Tuning an antibody against a GntR-type helix-turn-helix protein

The starting design was an antibody Fv set against an HTH gntR-type domain-containing protein from Streptomycetaceae. Its light chain lay along a charged helix, while its heavy chain covered the neighboring strands and loops.

Target: MAEYEWQRIARTIEEEIRSGRIPPGGALPGIVRLAEARGVADRTVRRALRDLRERGLIETLPHKGSFVVDPLPSTTAPEADQPSG

Starting design: VH: EVQLQESGPSLVKPSQTLSLTCSVTGDSVTRRFWSWIRKFPGNKLEYMGYITFNGDTDYHPSLKSRISITRDTSKNQYYLQLNSVTTEDTATYYCARFQFFYWGQGTSVTVSS VL: DIVLTQSPATLSVTPGDSVSLSCRASQSVYEELHWYQQKSHESPRLLIKYGDTLHSGIPSRFSGSGSGTDFTLSINSVETEDFGMYFCQQLDSWPLTFGGGTKLEIK

Here is the predicted structure of the unmutated complex.
Amino acid sequence: MAEYEWQRIARTIEEEIRSGRIPPGGALPGIVRLAEARGVADRTVRRALRDLRERGLIETLPHKGSFVVDPLPSTTAPEADQPSG
Amino acid sequence: EVQLQESGPSLVKPSQTLSLTCSVTGDSVTRRFWSWIRKFPGNKLEYMGYITFNGDTDYHPSLKSRISITRDTSKNQYYLQLNSVTTEDTATYYCARFQFFYWGQGTSVTVSS
Amino acid sequence: DIVLTQSPATLSVTPGDSVSLSCRASQSVYEELHWYQQKSHESPRLLIKYGDTLHSGIPSRFSGSGSGTDFTLSINSVETEDFGMYFCQQLDSWPLTFGGGTKLEIK
């Protein structure tokens, strides 16, 4: 089965993060810019960013955007009660 | 495990400056976003503002003229300064790591003559 | 500012009852809404993320539903440890805002 659009967006952003193209502490483009650049609806980007937040890769502020966590977590489960670092 | 602990005065006089400290263990103040939140008598919560891992801040618009959030990375602490307090600033003050999984215990502050 | 209106203000129940708490936003917050519990003399405790996702370590009797403007926190078979205050918070728009709370108390 083909992946959903939000999964593709999340995967490609994760690749950019882990490759260092968006370094730890770095800002992602805003939701509108990401939606336009990727040819998807804003809600698709929101769902992708939610996935990245749940996995501990980014933090999001609604008026400032999303930022890559420093340091990056290992490939473990989404951030819940686990300590950072 | 991440732990946050508020400290500071429990009583401040009107027109003075309220200064609180949040001491963080189990994480670094340089890695996440760090918040101040307060709960008024009557159980009303207000998000006051934050400081990011690179030191940027933003504040609730109603507080912007008199609030400052800062940090000391060598002590792993961050701070709240609220100037020109009135009795309406009486509240329990919490520090919290953003996404709000971790909160301090809270510190009660009364503003009174 | 986005206003979150919680109802009812107080809910009196007997342990074992099932309850639903409402949070309504003055405009859509999409799925960017969290639920917290605060017992007397304690810090707020995150229960539900993004309207419907149970936070790690929270009992499965808690659940959340809704999106946009209407959200519900449900507690299936209330236990004595569940009495206290419940708050919703939106993270969609600045400033971040909380609801006025619902007090869950023993009947």
């Amino acid at each position: 089965m083909a992946e959903y659009e939000w999964q593709r967006i999340a995967r490609t952003i994760e690749e950019e993060i882990r490759s260092g193209r968006i370094p730890p502490g770095g800002a992602l483009p805003g939701i509108v810019r990401l939606a336009e650049a990727r040819g998807v609806a804003d809600r698709t980007v929101r769902r992708a960013l939610r996935d990245l937040r749940e996995r501990g890769l980014i933090e999001t502020l609604p008026h400032k955007g999303s930022f890559v966590v420093d340091p990056l977590p290992s490939t473990t489960a989404p951030e819940a009660d686990q300590p950072s670092g | 495990e991440v732990q946050l602990q508020e400290s500071g005065p429990s009583l401040v006089k009107p027109s003075q400056t309220l200064s609180l400290t949040c001491s963080v263990t189990g994480d670094s103040v340089t890695r996440r976003f760090w918040s101040w939140i307060r709960k008024f008598p009557g159980n009303k919560l207000e998000y006051m503002g934050y400081i990011t891992f690179n030191g940027d801040t933003d504040y609730h618009p109603s507080l912007k003229s008199r609030i400052s959030i800062t940090r000391d990375t060598s002590k792993n602490q961050y701070y709240l300064q609220l100037n020109s307090v009135t009795t309406e600033d009486t509240a329990t003050y919490y520090c919290a790591r953003f996404q709000f999984f971790y909160w301090g215990q809270g510190t009660s502050v009364t503003v009174s003559s | 500012d986005i206003v979150l209106t919680q109802s009812p203000a107080t809910l009196s129940v007997t342990p074992g009852d099932s309850v639903s708490l409402s949070c309504r936003a003055s405009q859509s917050v999409y799925e960017e809404l969290h639920w917290y519990q605060q017992k007397s003399h304690e810090s707020p405790r995150l229960l539900i993320k993004y309207g419907d996702t149970l936070h790690s370590g929270i009992p499965s009797r808690f659940s959340g539903s809704g999106s946009g403007t209407d959200f519900t926190l449900s507690i299936n078979s209330v236990e004595t440890e569940d009495f206290g205050m419940y708050f919703c918070q939106q993270l969609d728009s600045w400033p971040l805002t909380f609801g006025g709370g619902t007090k869950l108390e023993i009947k």

Residues are numbered sequentially along each chain, not by an antibody scheme. All structures here were computed, and every effect on binding reflects a prediction model's judgment of the interface rather than a measurement.

On the helix, light Glu32, Asp52 and Asp92 formed salt bridges with the target's Arg53, Arg50 and Arg46, respectively. On the strands, heavy Phe33, Tyr50 and Phe98 gathered around the target's Leu61. Each candidate was made from the working design, the best so far, and compared with it.

The first candidate combined heavy D58S with light Y50G. Heavy Asp58 had hydrogen-bonded to the target's His63, while light Tyr50 had rested on the target's Arg50 and Glu54 and hydrogen-bonded to Arg53. The pair underperformed in silico, and the model could not place the antibody with confidence. Stripping a broad ring from the helix was a plausible cause, though the mutations were not separated.

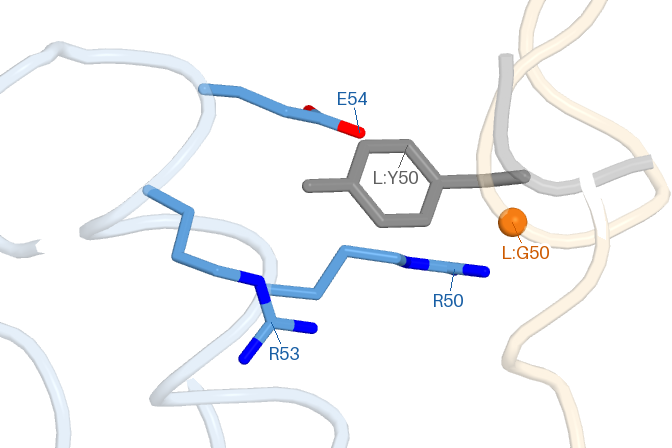
Light Y50G near the target's Arg50, Arg53 and Glu54, with the old side chain in gray, the new in orange and target residues in blue. Dashes in these pictures mark polar contacts in a single prediction; the text counts only contacts that most of the models share.

Next came heavy F53V with light L91W. Phe53 had lain against the target's Gly25 and Phe67, and Leu91 had only grazed the target's Pro62. Together they were expected to reduce affinity. Val53 hardly reached Gly25, and Trp91 merely brushed Thr60 and Pro62, so aromatic packing seemed to have been surrendered for little return.

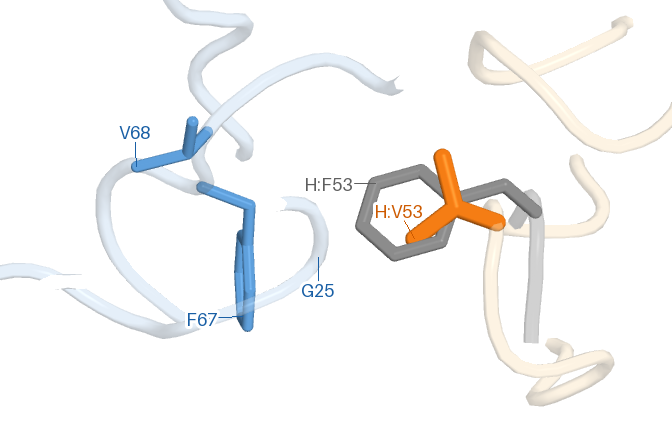
Heavy F53V beside the target's Gly25, Phe67 and Val68.

Heavy Q99N/F101Y changed two residues in CDR-H3. Gln99 had hydrogen-bonded to the target's Glu59, whereas Phe101 had no stable contact. This candidate outperformed in silico and became the working design. Asn99 and Tyr101 only skimmed the target's Glu79 and Asp81, respectively, which did little to explain the gain. Later models showed Tyr101 hydrogen-bonding to the target's Glu54, a possible benefit of its added hydroxyl.

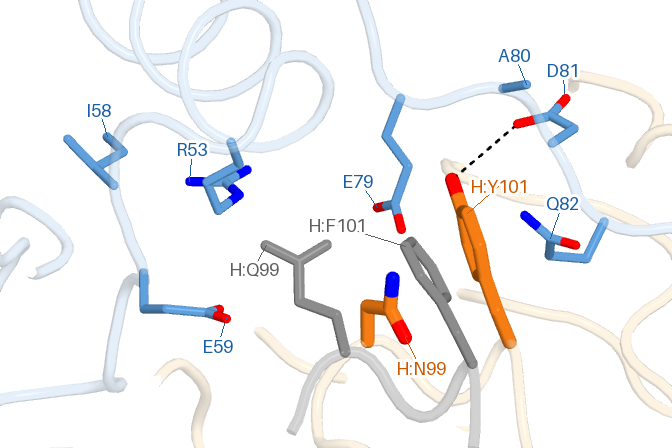
Heavy Q99N/F101Y with nearby target residues, including Glu59, Glu79 and Asp81.

In light K49F/L54I/S93Y, neither the framework residue Lys49 nor Leu54 had held a steady contact, and Ser93 had just reached the target's Pro62. Affinity was expected to fall. Phe49 settled against the target's Glu54, Ile54 stayed clear, and Tyr93 gained no real purchase, while heavy Arg97 switched its salt bridge from the target's Glu79 to Asp81. Losing a positive charge near Glu54 may have contributed.

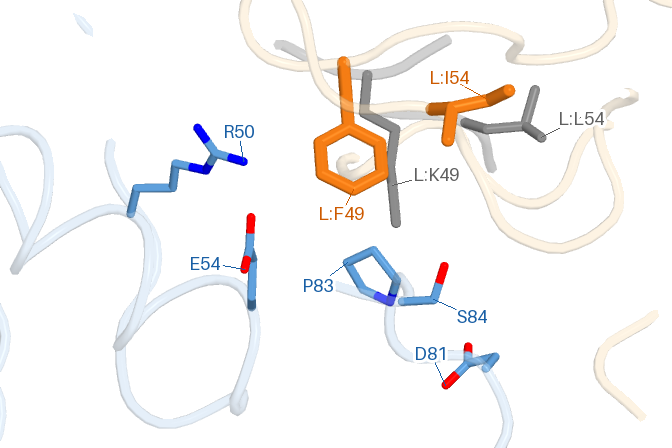
Light K49F/L54I near the target's Arg50, Glu54 and Asp81.

Light H55S shortened a CDR-L2 residue that had leaned on the target's Asp81. The candidate performed about the same in silico and was not kept. Ser55 made no lasting contact, and heavy Arg97 lost its bridge to the target's Glu79, suggesting that neither interaction mattered much.

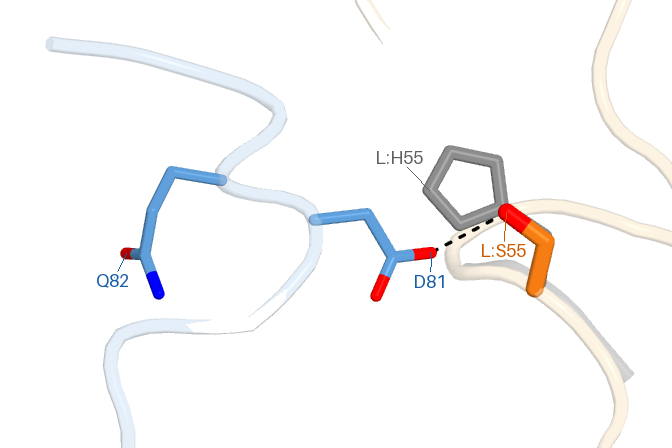
Light H55S beside the target's Asp81 and Gln82.

Heavy F98I was then paired with light W94L. Phe98 had pressed on the target's Leu61, and Trp94 had lightly touched the target's Pro62 and His63. The combination underperformed in silico. Leu94 packed against Pro62, and heavy Arg32 and Phe33 gained contacts with the target's Glu59, but Ile98 no longer reached the target and light Glu32 lost its bridge to Arg53. The shorter, branched isoleucine may have left Leu61 poorly covered.

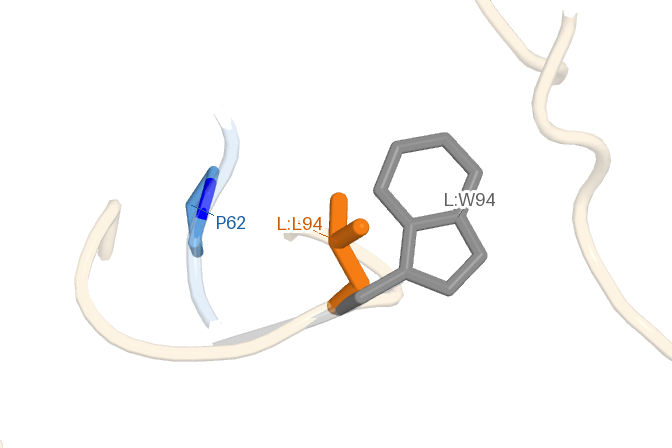
Light W94L next to the target's Pro62.

Light Y30H replaced a CDR-L1 ring that had rested on the target's Arg46. This mutation was expected to enhance affinity and was carried forward. His30 preserved the packing and added a hydrogen bond to Arg46. A neutral histidine can lie against arginine and accept a hydrogen bond through a ring nitrogen, which probably explained the gain.

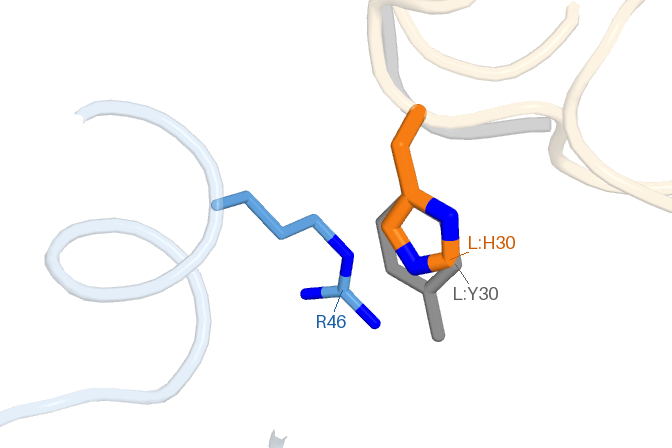
Light Y30H against the target's Arg46.

The next candidate was heavy F33W/D58G. Phe33 had covered the target's Glu59, Leu61 and Phe67, while Asp58 had a hydrogen bond to the target's His63 and a salt bridge to Lys64. The result was an expected reduction in affinity. Gly58 made no contact, and although Trp33 extended its packing to Thr60, heavy Phe53 came off Phe67 and light Tyr50 lost a hydrogen bond to Glu54. The larger ring may have crowded its neighbors.

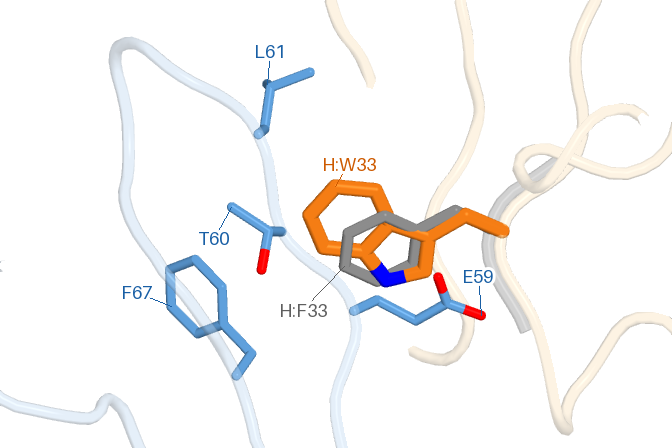
Heavy F33W over the target's Glu59, Thr60, Leu61 and Phe67.

Heavy N99E put an acid where Asn99 had no steady partner. It underperformed in silico by a wide margin. Glu99 sat close to the target's Glu59, and both heavy Tyr101 and light Tyr50 lost their hydrogen bonds to the target's Glu54. Repulsion between like charges was the likely cause, and gains elsewhere, including a bridge from heavy Arg32 to Glu59, did not compensate.

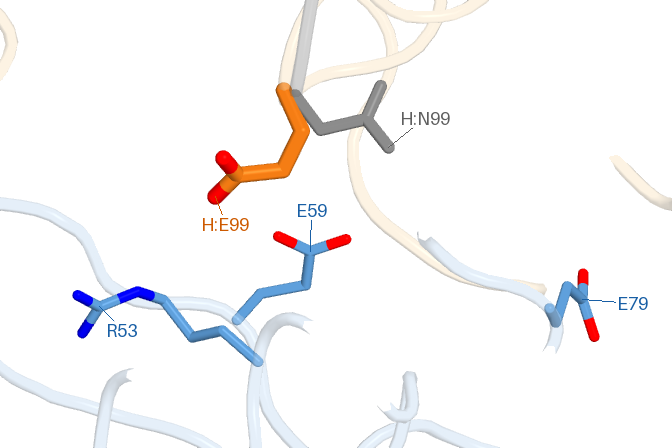
Heavy N99E among the target's Arg53, Glu59 and Glu79.

Heavy D58G/F100L was combined with light L91S. Asp58 had still been engaging the target's His63 and Lys64, Phe100 had no regular contact, and Leu91 had grazed the target's Pro62. The trio outperformed in silico, and all three entered the working design. Gly58 and Leu100 stood clear of the target and Ser91 still only grazed Pro62, but heavy Phe33 gained a backbone hydrogen bond to Glu59 and heavy Tyr101 packed on Glu54. Smaller side chains may have let the loops settle closer. No single mutation could be credited, but Asp58's contacts were evidently dispensable in this setting.

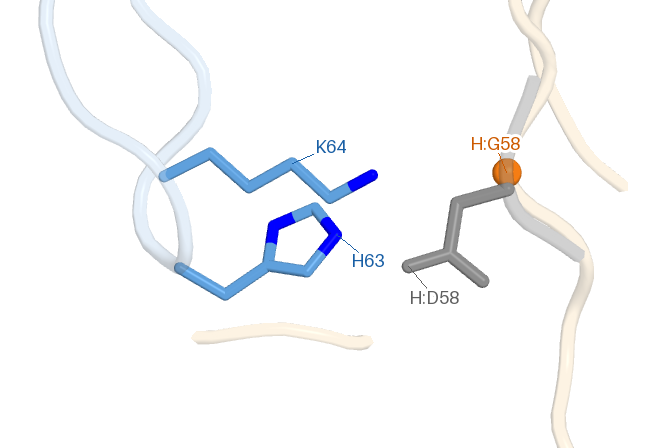
Heavy D58G beside the target's His63 and Lys64.

Light K49E/D92W/W94F followed. By then Lys49 had a salt bridge to the target's Glu54, Asp92 only skirted the target's Pro62, and Trp94 rested on His63. These mutations were expected to reduce affinity. Trp92 packed on Arg46, Phe94 scarcely met Pro62, and the light chain gained polar contacts with the helix arginines. However, Glu49 placed a negative charge beside Glu54, and heavy Tyr101 and light Tyr50 lost their hydrogen bonds to it, making the charge reversal the leading suspect.

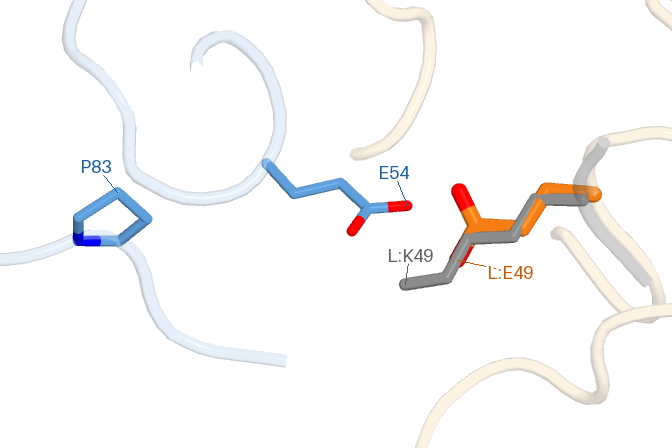
Light K49E near the target's Glu54 and Pro83.

Light G51A added a methyl group at a CDR-L2 position that had no stable target contact. Predicted affinity was essentially unchanged, and the working design stood. Ala51 also stayed off the target, while light Tyr50 traded its hydrogen bond to Glu54 for one to Arg53, apparently an even exchange.

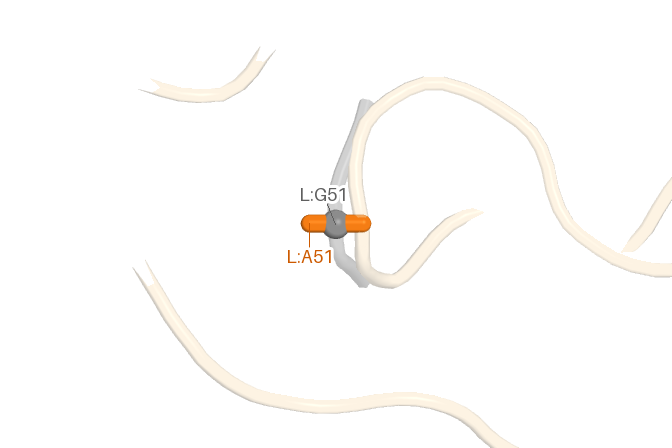
Light G51A, with no target residue close enough to be drawn.

Heavy Y50F removed the hydroxyl from a ring that had packed against the target's Leu61. It underperformed in silico. Phe50 kept that packing, and light Thr53 even gained a hydrogen bond to the target's Arg50, so the contacts did not account for the preference for tyrosine.

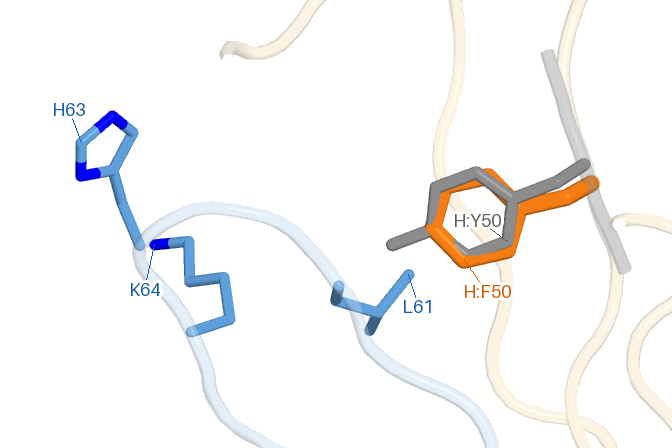
Heavy Y50F near the target's Leu61, His63 and Lys64.

Another candidate joined heavy F53V/R97K to light D92F. Phe53 had spread across the target's Gly25, Phe67, Val68 and Val69, Arg97 had a salt bridge to the target's Asp81, and Asp92 had brushed Pro62. A large drop in affinity was expected. Val53 and Lys97 both lost touch with the target, Phe92 added little, and the antibody shifted, giving up hydrogen bonds to the target's Gly56, Glu59 and Glu54. Losing two anchors at once probably loosened the heavy chain.

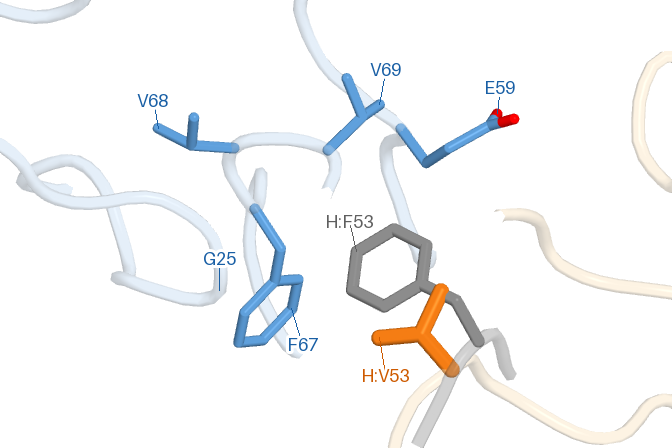
Heavy F53V near the target's Gly25, Phe67, Val68 and Val69.

Heavy R31Y was tried with light S93F. Arg31 had hydrogen-bonded to the backbone of the target's Pro71, and Ser93 had sat at the fringe of Pro62. The pair came out about level in silico and was not adopted. Tyr31 packed on Pro71, while Phe93 remained peripheral. New packing on the target's Asp70 and Gln82 may have offset the hydrogen bonds lost by heavy residues 31 to 33.

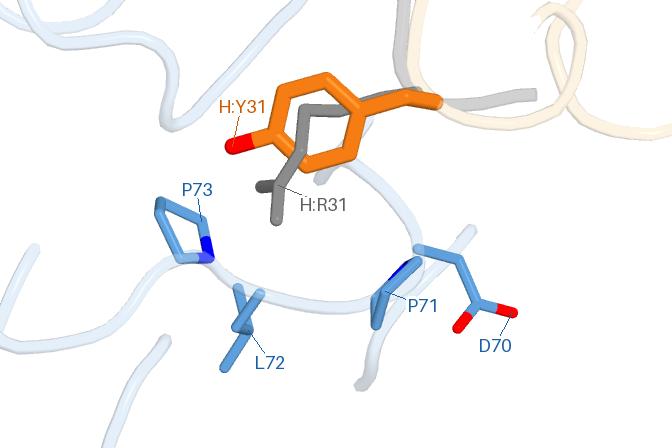
Heavy R31Y along the target's Asp70, Pro71, Leu72 and Pro73.

Heavy F33R/F98T came with light S93M. Both phenylalanines had packed on the target's Leu61, Phe33 had also engaged Glu59, and Ser93 had only a glancing contact with Pro62. This candidate underperformed badly in silico, and no reliable binding arrangement emerged. Replacing two rings with charged and polar side chains probably dismantled the hydrophobic cover over Leu61.

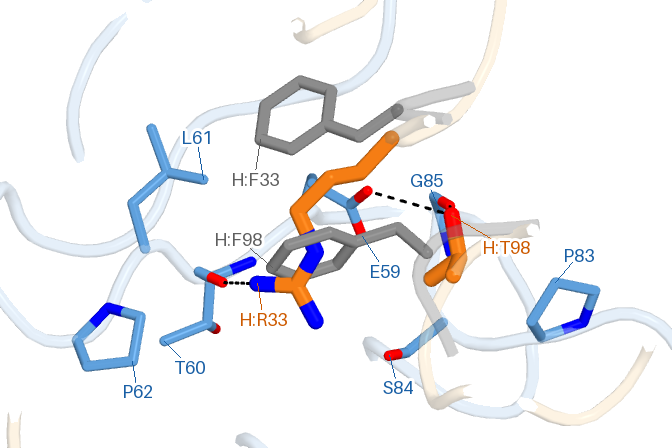
Heavy F33R/F98T with nearby target residues, including Glu59, Thr60, Leu61 and Pro62.

Light W94L was also tested alone, replacing the tryptophan that lay on the target's His63. Affinity was expected to hold steady, and the mutation was not retained. Leu94 packed on the target's Pro62 and Lys64 instead, and light Asp92 gained a backbone hydrogen bond to His63. This tolerance pointed toward heavy F98I as the costlier half of the earlier pair, although the background had since changed.

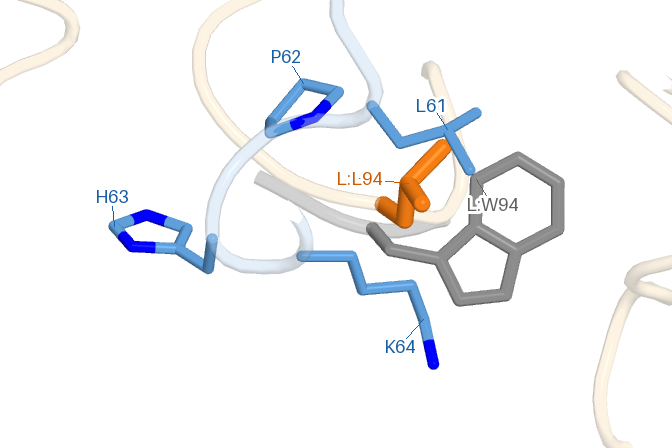
Light W94L beside the target's Leu61, Pro62, His63 and Lys64.

The best design overall carried heavy D58G/Q99N/F100L/F101Y and light Y30H/L91S. It far outperformed the starting design in silico, with a confidently predicted interface.

Final design: VH: EVQLQESGPSLVKPSQTLSLTCSVTGDSVTRRFWSWIRKFPGNKLEYMGYITFNGDTGYHPSLKSRISITRDTSKNQYYLQLNSVTTEDTATYYCARFNLYYWGQGTSVTVSS VL: DIVLTQSPATLSVTPGDSVSLSCRASQSVHEELHWYQQKSHESPRLLIKYGDTLHSGIPSRFSGSGSGTDFTLSINSVETEDFGMYFCQQSDSWPLTFGGGTKLEIK

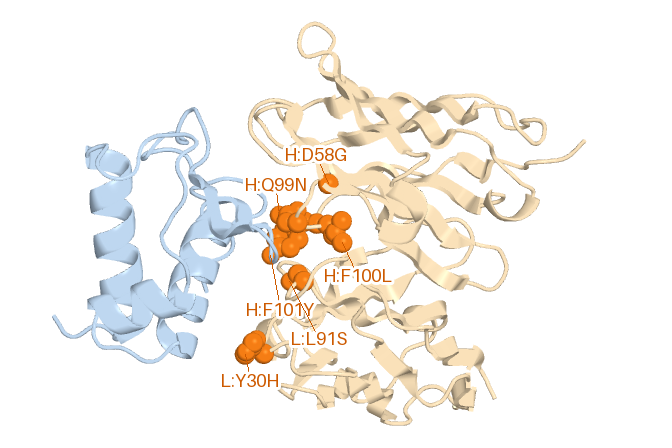
The whole final complex, with the target in pale blue, the binder in pale orange and side chains that differ from the start as orange spheres.

Against this target, the predictions favored aromatic cover on the strands: heavy Phe33, Tyr50 and Phe98 around the target's Leu61, and heavy Phe53 across Gly25 and Phe67 through Val69. Heavy position 50 preferred tyrosine to phenylalanine. Evidence for the other rings came from combined mutations, in which smaller replacements, and tryptophan at heavy 33, fared worse.

On the helix, the predictions favored complementary charges and rings able to hydrogen-bond: light His30 at the target's Arg46, light Glu32 at Arg53, and light Lys49, light Tyr50 and heavy Tyr101 around Glu54. Heavy Arg97 supplied a positive partner for the target's Asp81. There was more freedom at light 51, 55 and 94, and small residues at heavy 58 and light 91 were compatible with the best design. The changes to avoid were those that stripped rings from the Leu61 and Phe67 patches or put an acid near the target's glutamates, most clearly at heavy 99 beside Glu59 and probably at light 49 beside Glu54.